# Side-chain changes in a nanobody against small serum protein 1-like

The target was small serum protein 1-like from Polypteridae, possibly a single domain of it.

Target sequence: MMFLAWTLVFSFLGISHSELCIAGQSQMVVTEDGRYVIPTYCTDPFDETIYQSGTKWRTSNCMDCYCEMGGFECCQTKIDVPQNIPDDCIMEFDQNECKYWIFKMDNRSTPC

Starting nanobody, numbered sequentially rather than by an antibody scheme: EVQLVESGGGLVQAGGSLRLSCVASGIPIWISTMAWYRQPPGNERDWVATIIATFTEYADSVKGRFTVSRDNAKNTLYLQMNSLEPEDTATYYCWDYLFDIWGQGTLVTVSS

Here is the predicted structure of the unmutated complex.
Amino acid sequence: MMFLAWTLVFSFLGISHSELCIAGQSQMVVTEDGRYVIPTYCTDPFDETIYQSGTKWRTSNCMDCYCEMGGFECCQTKIDVPQNIPDDCIMEFDQNECKYWIFKMDNRSTPC
Amino acid sequence: EVQLVESGGGLVQAGGSLRLSCVASGIPIWISTMAWYRQPPGNERDWVATIIATFTEYADSVKGRFTVSRDNAKNTLYLQMNSLEPEDTATYYCWDYLFDIWGQGTLVTVSS
């Protein structure tokens, strides 16, 4: 049984009023030809998707990550909630863009 | 409007259990780092537990007795409190780190 073993080290690397970061490192695995190596790719800590060294990506929980030589760092910036929304507008959270959109209640294609 | 509302507090005898709820409005909690804090009467607010996606951490004083979880469909954070002790008496607050908002708190009183 082959384990993709990676150690998630929850290190709050720069908790500030505006930013939260975590970091992790790939661990040794056994290759198909029986060698022990430390992978240069990273594994998303939340959904286990594989990313190559030099790749940036966004996690399912709105963290921005970067992989370098098997080590990753993911950071999340606090999200501003829109204020003073006009009565004929609504706001919706866009999970793909990780931000709020504000548009007309009766026409979603019309921005406010 | 964006808000967090705690409920489920009350009076309970030592050794008993309570489940606290924190219902979020206007924010999707599944993307947030969230935490429970408590403030004993006349004391400072103390960290109790944190949840990041599926990862949880607990203060030593509550580890093994308290469990944090969330229900994304109900947009609700929970704190299951078992084997309660009089020292657990406090006002319990939920906090959303990503959006930087607190609930109003719910009082838990544990009698001997």

All structures and binding outcomes described here were computed, not measured.

1. The first variant carried L98F, in CDR3 of the binder. Leu98 lay against target Gln76, Lys78 and Ile79, and its backbone was hydrogen-bonded to that of Ile79. With this change, interaction with the target was predicted to be disfavoured. The variant could not be placed reliably, so its contacts were unknown. A rigid ring may have been too bulky where the two backbones met. The starting design remained the incumbent, the best design so far.

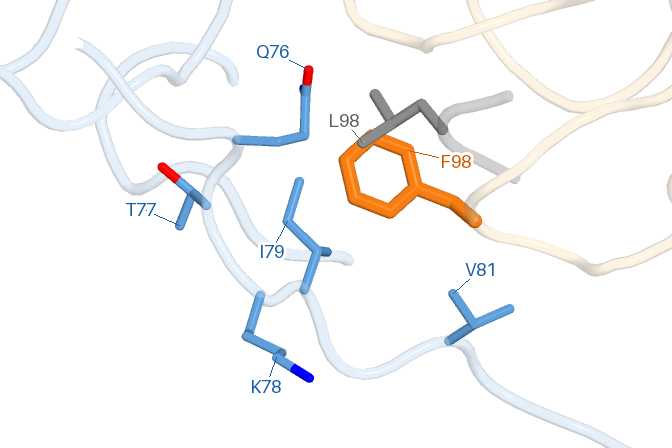
L98F near target Gln76, Lys78 and Ile79, with the old side chain in gray, the new one in orange and target residues in blue. Here and below, any dashes link polar atoms that lie close in one sampled model; the text follows the consensus of the predictions, so the two can differ.

2. F99I changed the next CDR3 residue, whose ring rested on target Ile79, Val81 and Tyr100. Predicted binding rose sharply against the incumbent. Ile99 kept the same partners, and Val2 in the binder's framework gained a contact with target Tyr100. The smaller, branched side chain probably fitted this hydrophobic patch better and left room for its neighbours to settle. This variant became the incumbent.

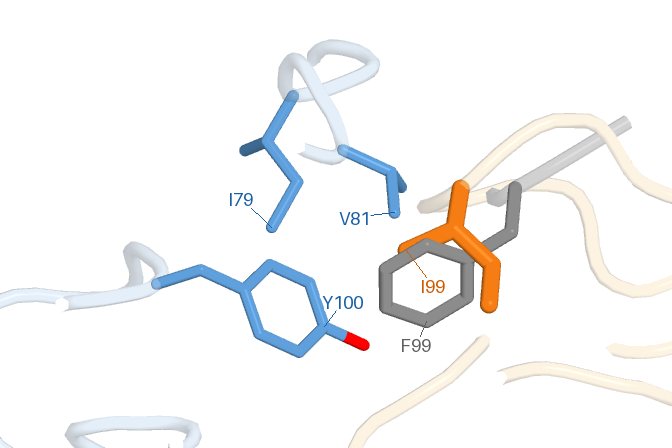
F99I beside target Ile79, Val81 and Tyr100.

3. L98F was next made in the design containing Ile99. Here Leu98 touched target Gln76 and Ile79 and still paired with the Ile79 backbone. In the prediction, the change seemed to hurt binding badly. Again no dependable pose emerged. Removing the ring at position 99 had evidently not made one acceptable at 98, and leucine was retained.

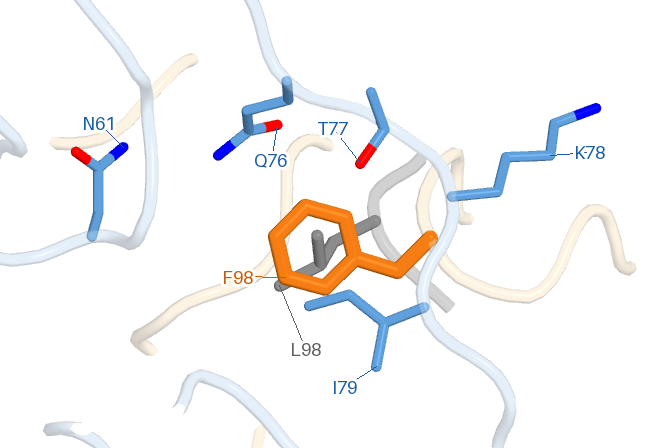
L98F near target Asn61, Gln76, Lys78 and Ile79.

4. I99R put a long, positively charged side chain in place of the isoleucine that met target Ile79, Val81 and Tyr100. The modelled association was weaker than in the incumbent. Arg99 touched only Val81, while target Tyr100 lost both its contact with binder Val2 and its hydrogen bond to the backbone of binder Gly26. A charged group was probably a poor match for this largely nonpolar patch. Ile99 stayed.

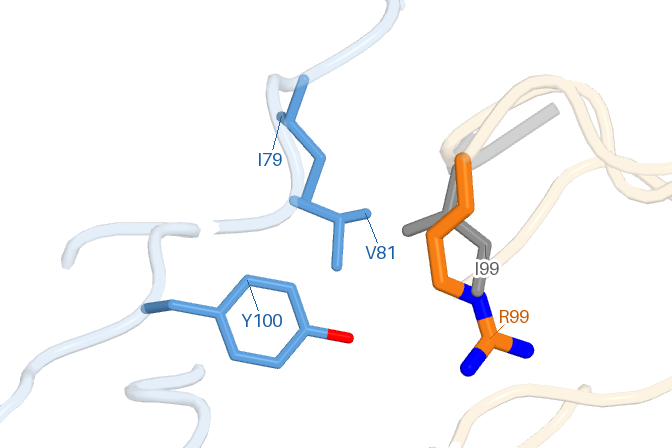
I99R with target Ile79, Val81 and Tyr100.

5. W30M replaced a CDR1 tryptophan that only grazed target Asn61 and Gln95. Interaction with the target was computed to be less favourable in this variant. Met30 brushed Asn61 and no longer reached Gln95. Such light contacts hardly explained the loss, although the broad indole ring may have covered the surface or supported the loop better than a flexible chain. The change was discarded.

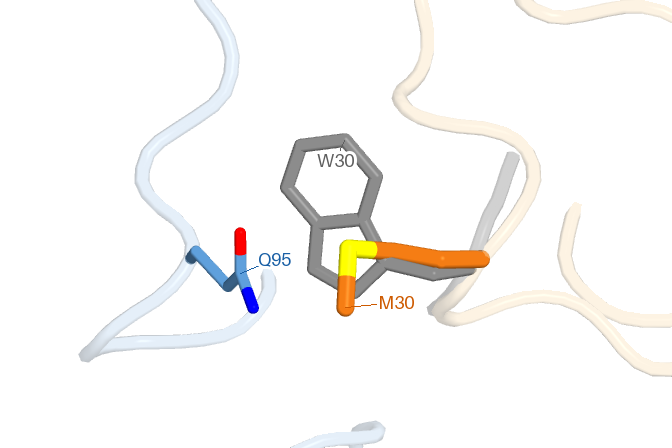
W30M near target Gln95.

6. L98R exchanged the leucine beside target Gln76 and Ile79 for a side chain rich in hydrogen-bond donors. Predicted binding went down relative to the incumbent. Arg98 kept the backbone pairing with Ile79 and formed hydrogen bonds to target Gln76 and to the backbone of Asn61, Cys62 and Thr77. However, binder Ile31 lost its backbone hydrogen bond to Gln76 and its contact with target Gln95, and binder Ile99 came away from Ile79. The new bonds apparently did not repay the disturbance and the cost of drawing a charge out of water. Leu98 was kept.

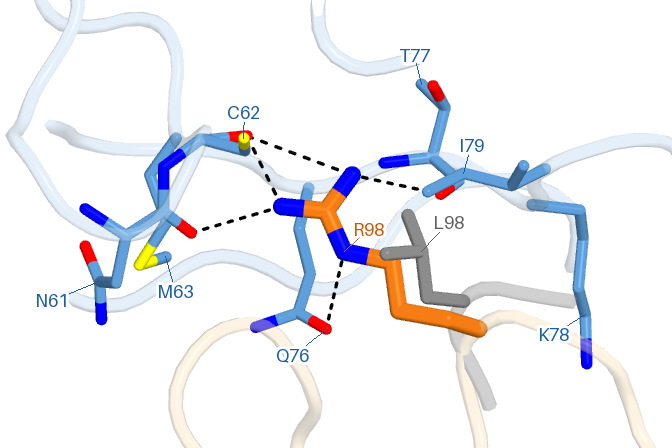
L98R among target Asn61, Cys62, Gln76, Thr77 and Ile79.

7. Y97D altered a CDR3 tyrosine that lay against target Glu19, Leu20, Gln76 and Lys78 and was hydrogen-bonded to the backbone of Ser18, Glu19, Leu20 and Gln76. The change appeared to harm predicted binding. Asp97 touched Leu20 and formed a salt bridge with Lys78, and binder Trp95 gained contacts with target His17 and Leu20. Binder Asp100, however, lost its own salt bridge to Lys78. The variant thus seemed to have given up the ring's broad contact merely to move an existing ion pair, and it was set aside.

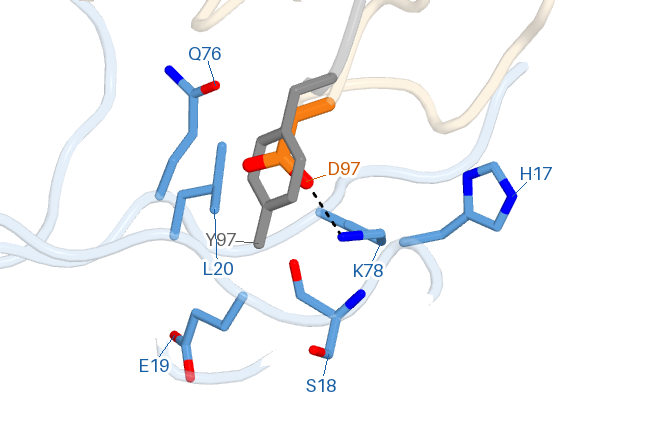
Y97D with target Ser18, Glu19, Leu20, Gln76 and Lys78.

8. Y97H substituted a smaller, polar ring for the same tyrosine among target Glu19, Leu20, Gln76 and Lys78. The modelled interaction was about as strong as in the incumbent. His97 touched all these residues but was hydrogen-bonded only to the Leu20 backbone. Since most of the tyrosine's hydrogen bonds had gone at no clear cost, the ring was probably the more important feature. The incumbent was unchanged.

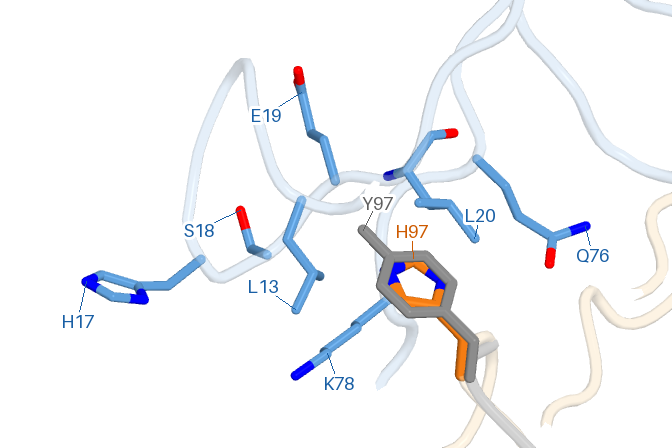
Y97H among target Glu19, Leu20, Gln76 and Lys78.

9. W30T placed a short, polar residue where the CDR1 tryptophan skimmed target Asn61 and Gln95. Under this change, the predicted interaction was disfavoured. Like methionine, Thr30 kept only a faint contact with Asn61. Chemically different replacements had now fared alike, suggesting that the size or shape of tryptophan mattered more than its sparse contacts implied. Trp30 remained.

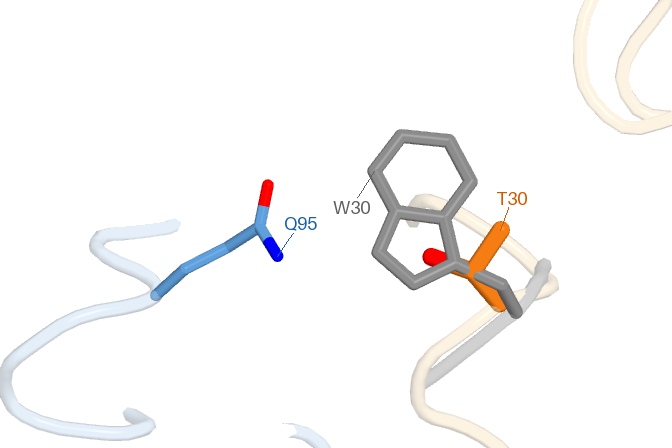
W30T near target Gln95.

10. Y97F removed only the hydroxyl from the tyrosine that touched target Glu19, Leu20, Gln76 and Lys78 and bonded to the nearby target backbone. Computed binding went up against the incumbent. Phe97 made none of those hydrogen bonds, but it kept the ring's contacts and added target Thr77. A hydroxyl must shed water to enter an interface, and here its bonds may not have covered that cost; the ring may also have seated better without it. This variant, carrying both F99I and Y97F, became the incumbent.

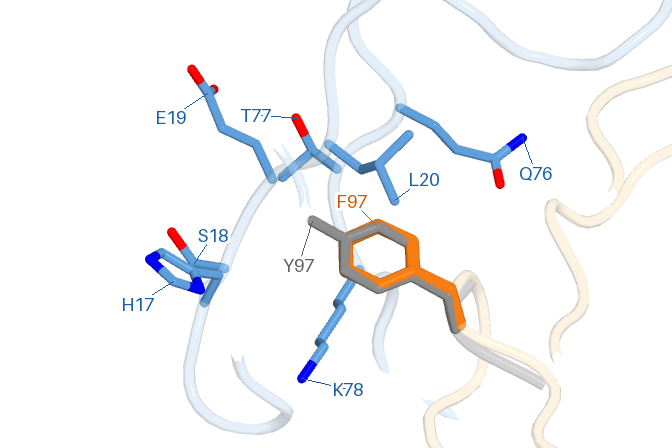
Y97F among target Glu19, Leu20, Gln76, Thr77 and Lys78.

11. I99Y introduced a hydroxyl-bearing ring where isoleucine contacted target Ile79, Val81 and Tyr100. The change seemed to damage predicted binding severely. Tyr99 reached Val81 and Tyr100 but not Ile79. Binder Val2 and Gly26 lost their hold on target Tyr100, and binder Ile27 parted from target Phe93. Together with the results for phenylalanine and arginine, this suggested a site suited to a compact aliphatic group, where larger residues displaced their neighbours. Ile99 was retained.

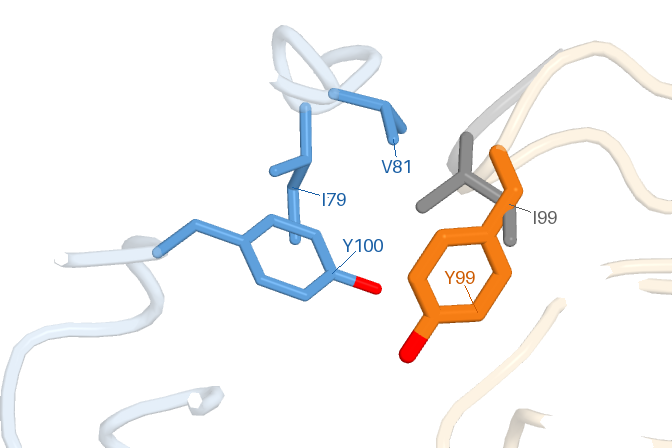
I99Y beside target Ile79, Val81 and Tyr100.

12. F97R replaced the ring lying among target Glu19, Leu20, Gln76, Thr77 and Lys78 with a flexible cation. The modelled association was far weaker than in the incumbent. Arg97 was hydrogen-bonded to the backbone of Ser18, Glu19 and Gln76, yet it lay against only Glu19 and Leu20. The binder's CDR1 also lost contacts with target Phe93 and Gln95. Hydrogen bonds again seemed a poor substitute for a well-seated ring, and a positive charge near Lys78 may have added to the penalty. Phe97 stayed.

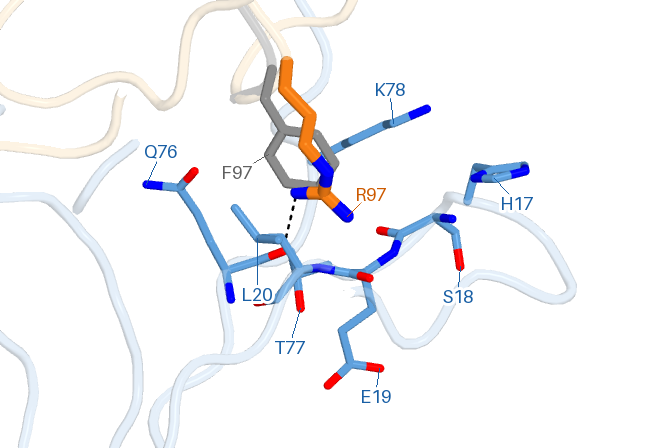
F97R with target Ser18, Glu19, Leu20, Gln76 and Lys78.

13. I52L moved the branch point of a CDR2 side chain that sat among target Phe10, Leu20, Phe46 and Met63. Interaction with the target was predicted to be essentially unaffected. Leu52 exchanged Leu20 for target Ile22 and kept the other partners, while binder Pro28 lost touch with target Gln95. This hydrophobic cluster seemed tolerant of a change in shape. With no clear gain, the incumbent stood.

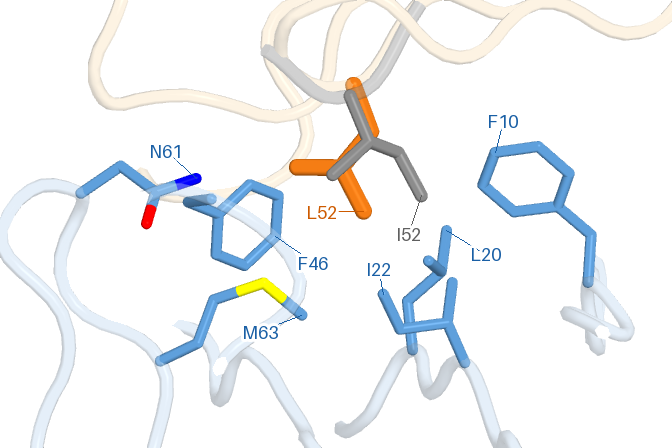
I52L among target Phe10, Leu20, Ile22, Phe46 and Met63.

14. I27Y enlarged a CDR1 residue that rested on target Phe93. Predicted binding fell relative to the incumbent. Tyr27 met target Met91 and Tyr100 instead, binder Pro28 gained a backbone hydrogen bond to Tyr100, and binder Trp30 reached Phe93. In exchange, the links from binder Val2 and Gly26 to Tyr100 disappeared. The larger side chain appeared to have shifted the loop into a less favourable arrangement, and the change was not kept.

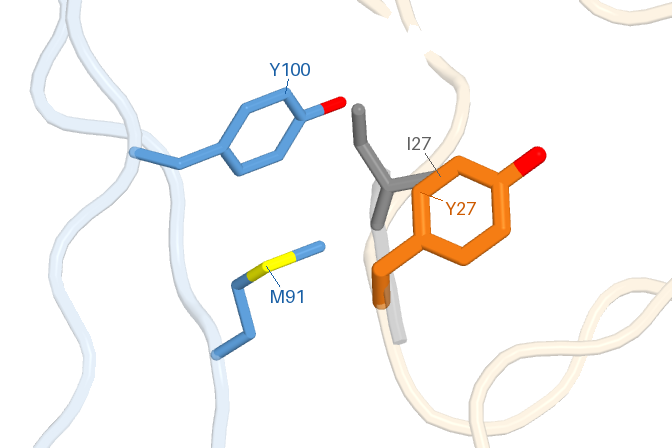
I27Y near target Met91 and Tyr100, with the old binder superimposed on the new pose.

15. S32H put an imidazole ring in place of a small CDR1 serine that had only a glancing contact with target Gln76. By prediction, the change seemed to hinder binding. His32 lay against target Tyr100 and was hydrogen-bonded to it, and binder Ile27 and Pro28 also met that tyrosine. However, binder Val2 and Gly26 lost their links to it, and Ile27 left target Phe93. As with I27Y, new contacts to Tyr100 apparently came at the expense of a better arrangement. Ser32 remained.

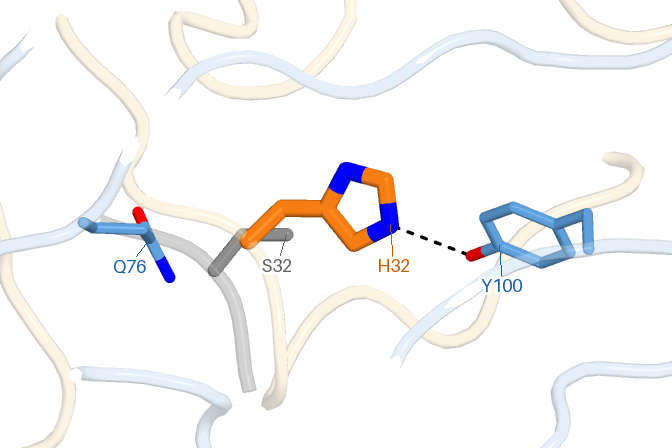
S32H with target Gln76 and Tyr100.

16. D100E added a methylene group to the CDR3 aspartate that touched target Lys78 and formed a salt bridge with it. Computed binding was much weaker than in the incumbent. The variant's pose was too uncertain for contacts to be assigned. Because the charge was unchanged, the shorter reach of aspartate may have mattered, either for the salt bridge or for the shape of the loop. Asp100 was kept.

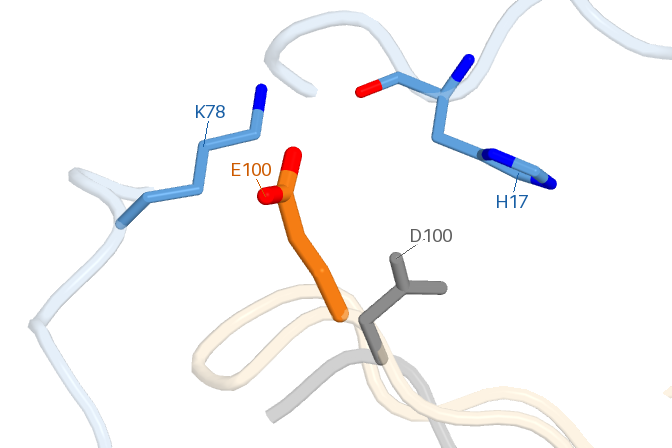
D100E near target His17 and Lys78.

17. I52E brought a carboxylate to the position where isoleucine met target Phe10, Leu20, Phe46 and Met63. Under this variant, the modelled interaction was disfavoured. Glu52 kept only Phe46. Binder Thr54 and Phe55 picked up contacts with Phe46 and Phe10 respectively, but CDR1 lost contacts with target Ser60, Phe93 and Gln95. The nonpolar cluster probably offered nothing to compensate a buried charge, and the change was dropped.

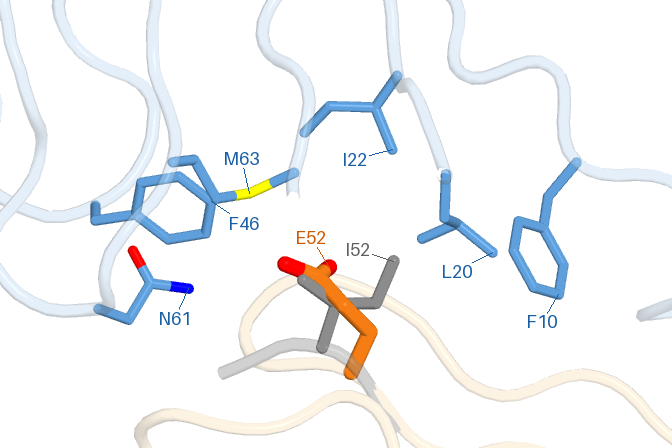
I52E with target Phe10, Leu20, Phe46 and Met63.

18. I52V shortened the same isoleucine, among target Phe10, Leu20, Phe46 and Met63, by one carbon. Predicted binding stayed roughly level with the incumbent. Val52 no longer reached Leu20 but held the other partners, and binder Pro28 again lost target Gln95. Read alongside leucine and glutamate, the result suggested that hydrophobic character counted for more here than exact size. Ile52 was left in place.

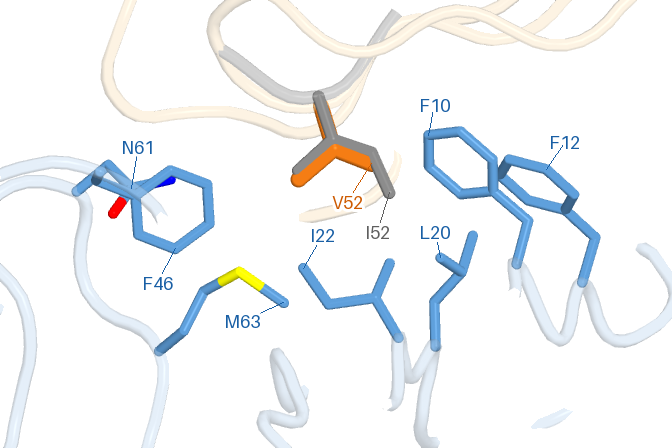
I52V among target Phe10, Leu20, Phe46 and Met63.

19. F97L substituted an aliphatic side chain for the ring that contacted target Glu19, Leu20, Gln76, Thr77 and Lys78. The change appeared to hurt predicted binding greatly. Leu97 touched only Leu20, while binder Ile27 lost target Phe93 and binder Ile31 lost target Cys62 and Gln95. Hydrophobicity alone was evidently insufficient, and a flat ring was probably needed to span this site. Phe97 was retained.

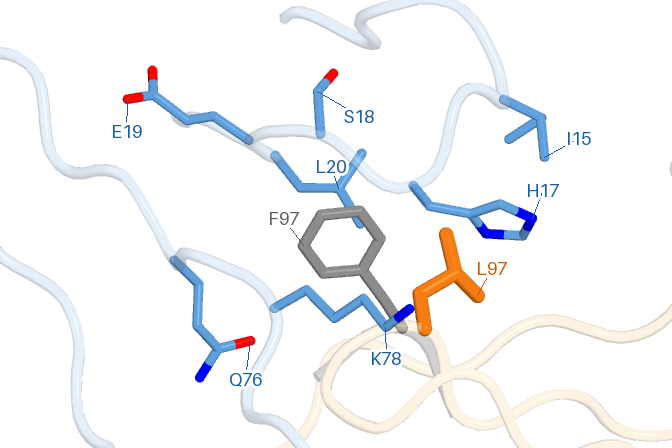
F97L with target Glu19, Leu20, Gln76 and Lys78.

The best design overall was variant 10, which differed from the start by F99I and Y97F. It was predicted to bind far better than the starting nanobody, and its interface was modelled with confidence.

Final sequence: EVQLVESGGGLVQAGGSLRLSCVASGIPIWISTMAWYRQPPGNERDWVATIIATFTEYADSVKGRFTVSRDNAKNTLYLQMNSLEPEDTATYYCWDFLIDIWGQGTLVTVSS

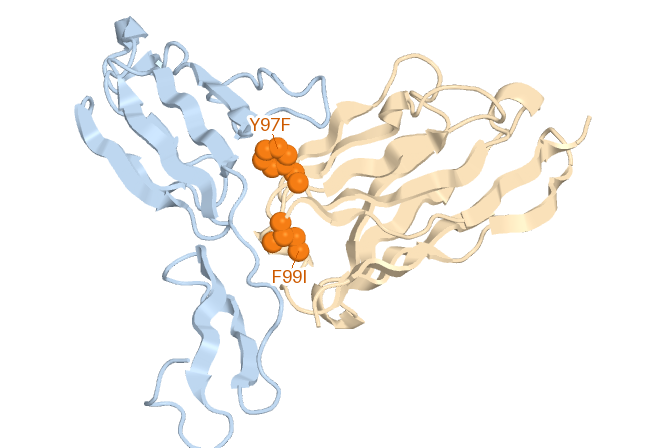
The whole final complex, with the target in pale blue, the binder in pale orange and the side chains changed by Y97F and F99I as orange spheres.

The predictions for this target favoured a closely fitted CDR3. Binder position 97 called for an aromatic ring against target Glu19, Leu20 and Gln76 to Lys78, with phenylalanine ahead of tyrosine and histidine. Leucine was preferred at 98, where the backbone paired with target Ile79. Position 99 suited compact isoleucine against target Ile79, Val81 and Tyr100, and position 100 suited aspartate, rather than glutamate, opposite target Lys78.

In CDR2, the predictions favoured an aliphatic residue at 52 against target Phe10, Phe46 and Met63, with isoleucine, leucine and valine about equal. In CDR1, they favoured keeping Ile27 on target Phe93, a large tryptophan at 30 and a small serine at 32. Binder Ile31, Thr33 and Phe55 also lay in the modelled interface, as did framework residues near target Phe12 and Ile15, but none of these was varied.

The changes to avoid, by these predictions, were charges at 52, 97, 98 or 99, loss of the ring at 97, and added bulk at 27, 32, 98 or 99. Every variant that detached binder Val2 and Gly26 from target Tyr100 was predicted to bind less well, and new hydrogen bonds did not make up for disturbing side chains that already fitted.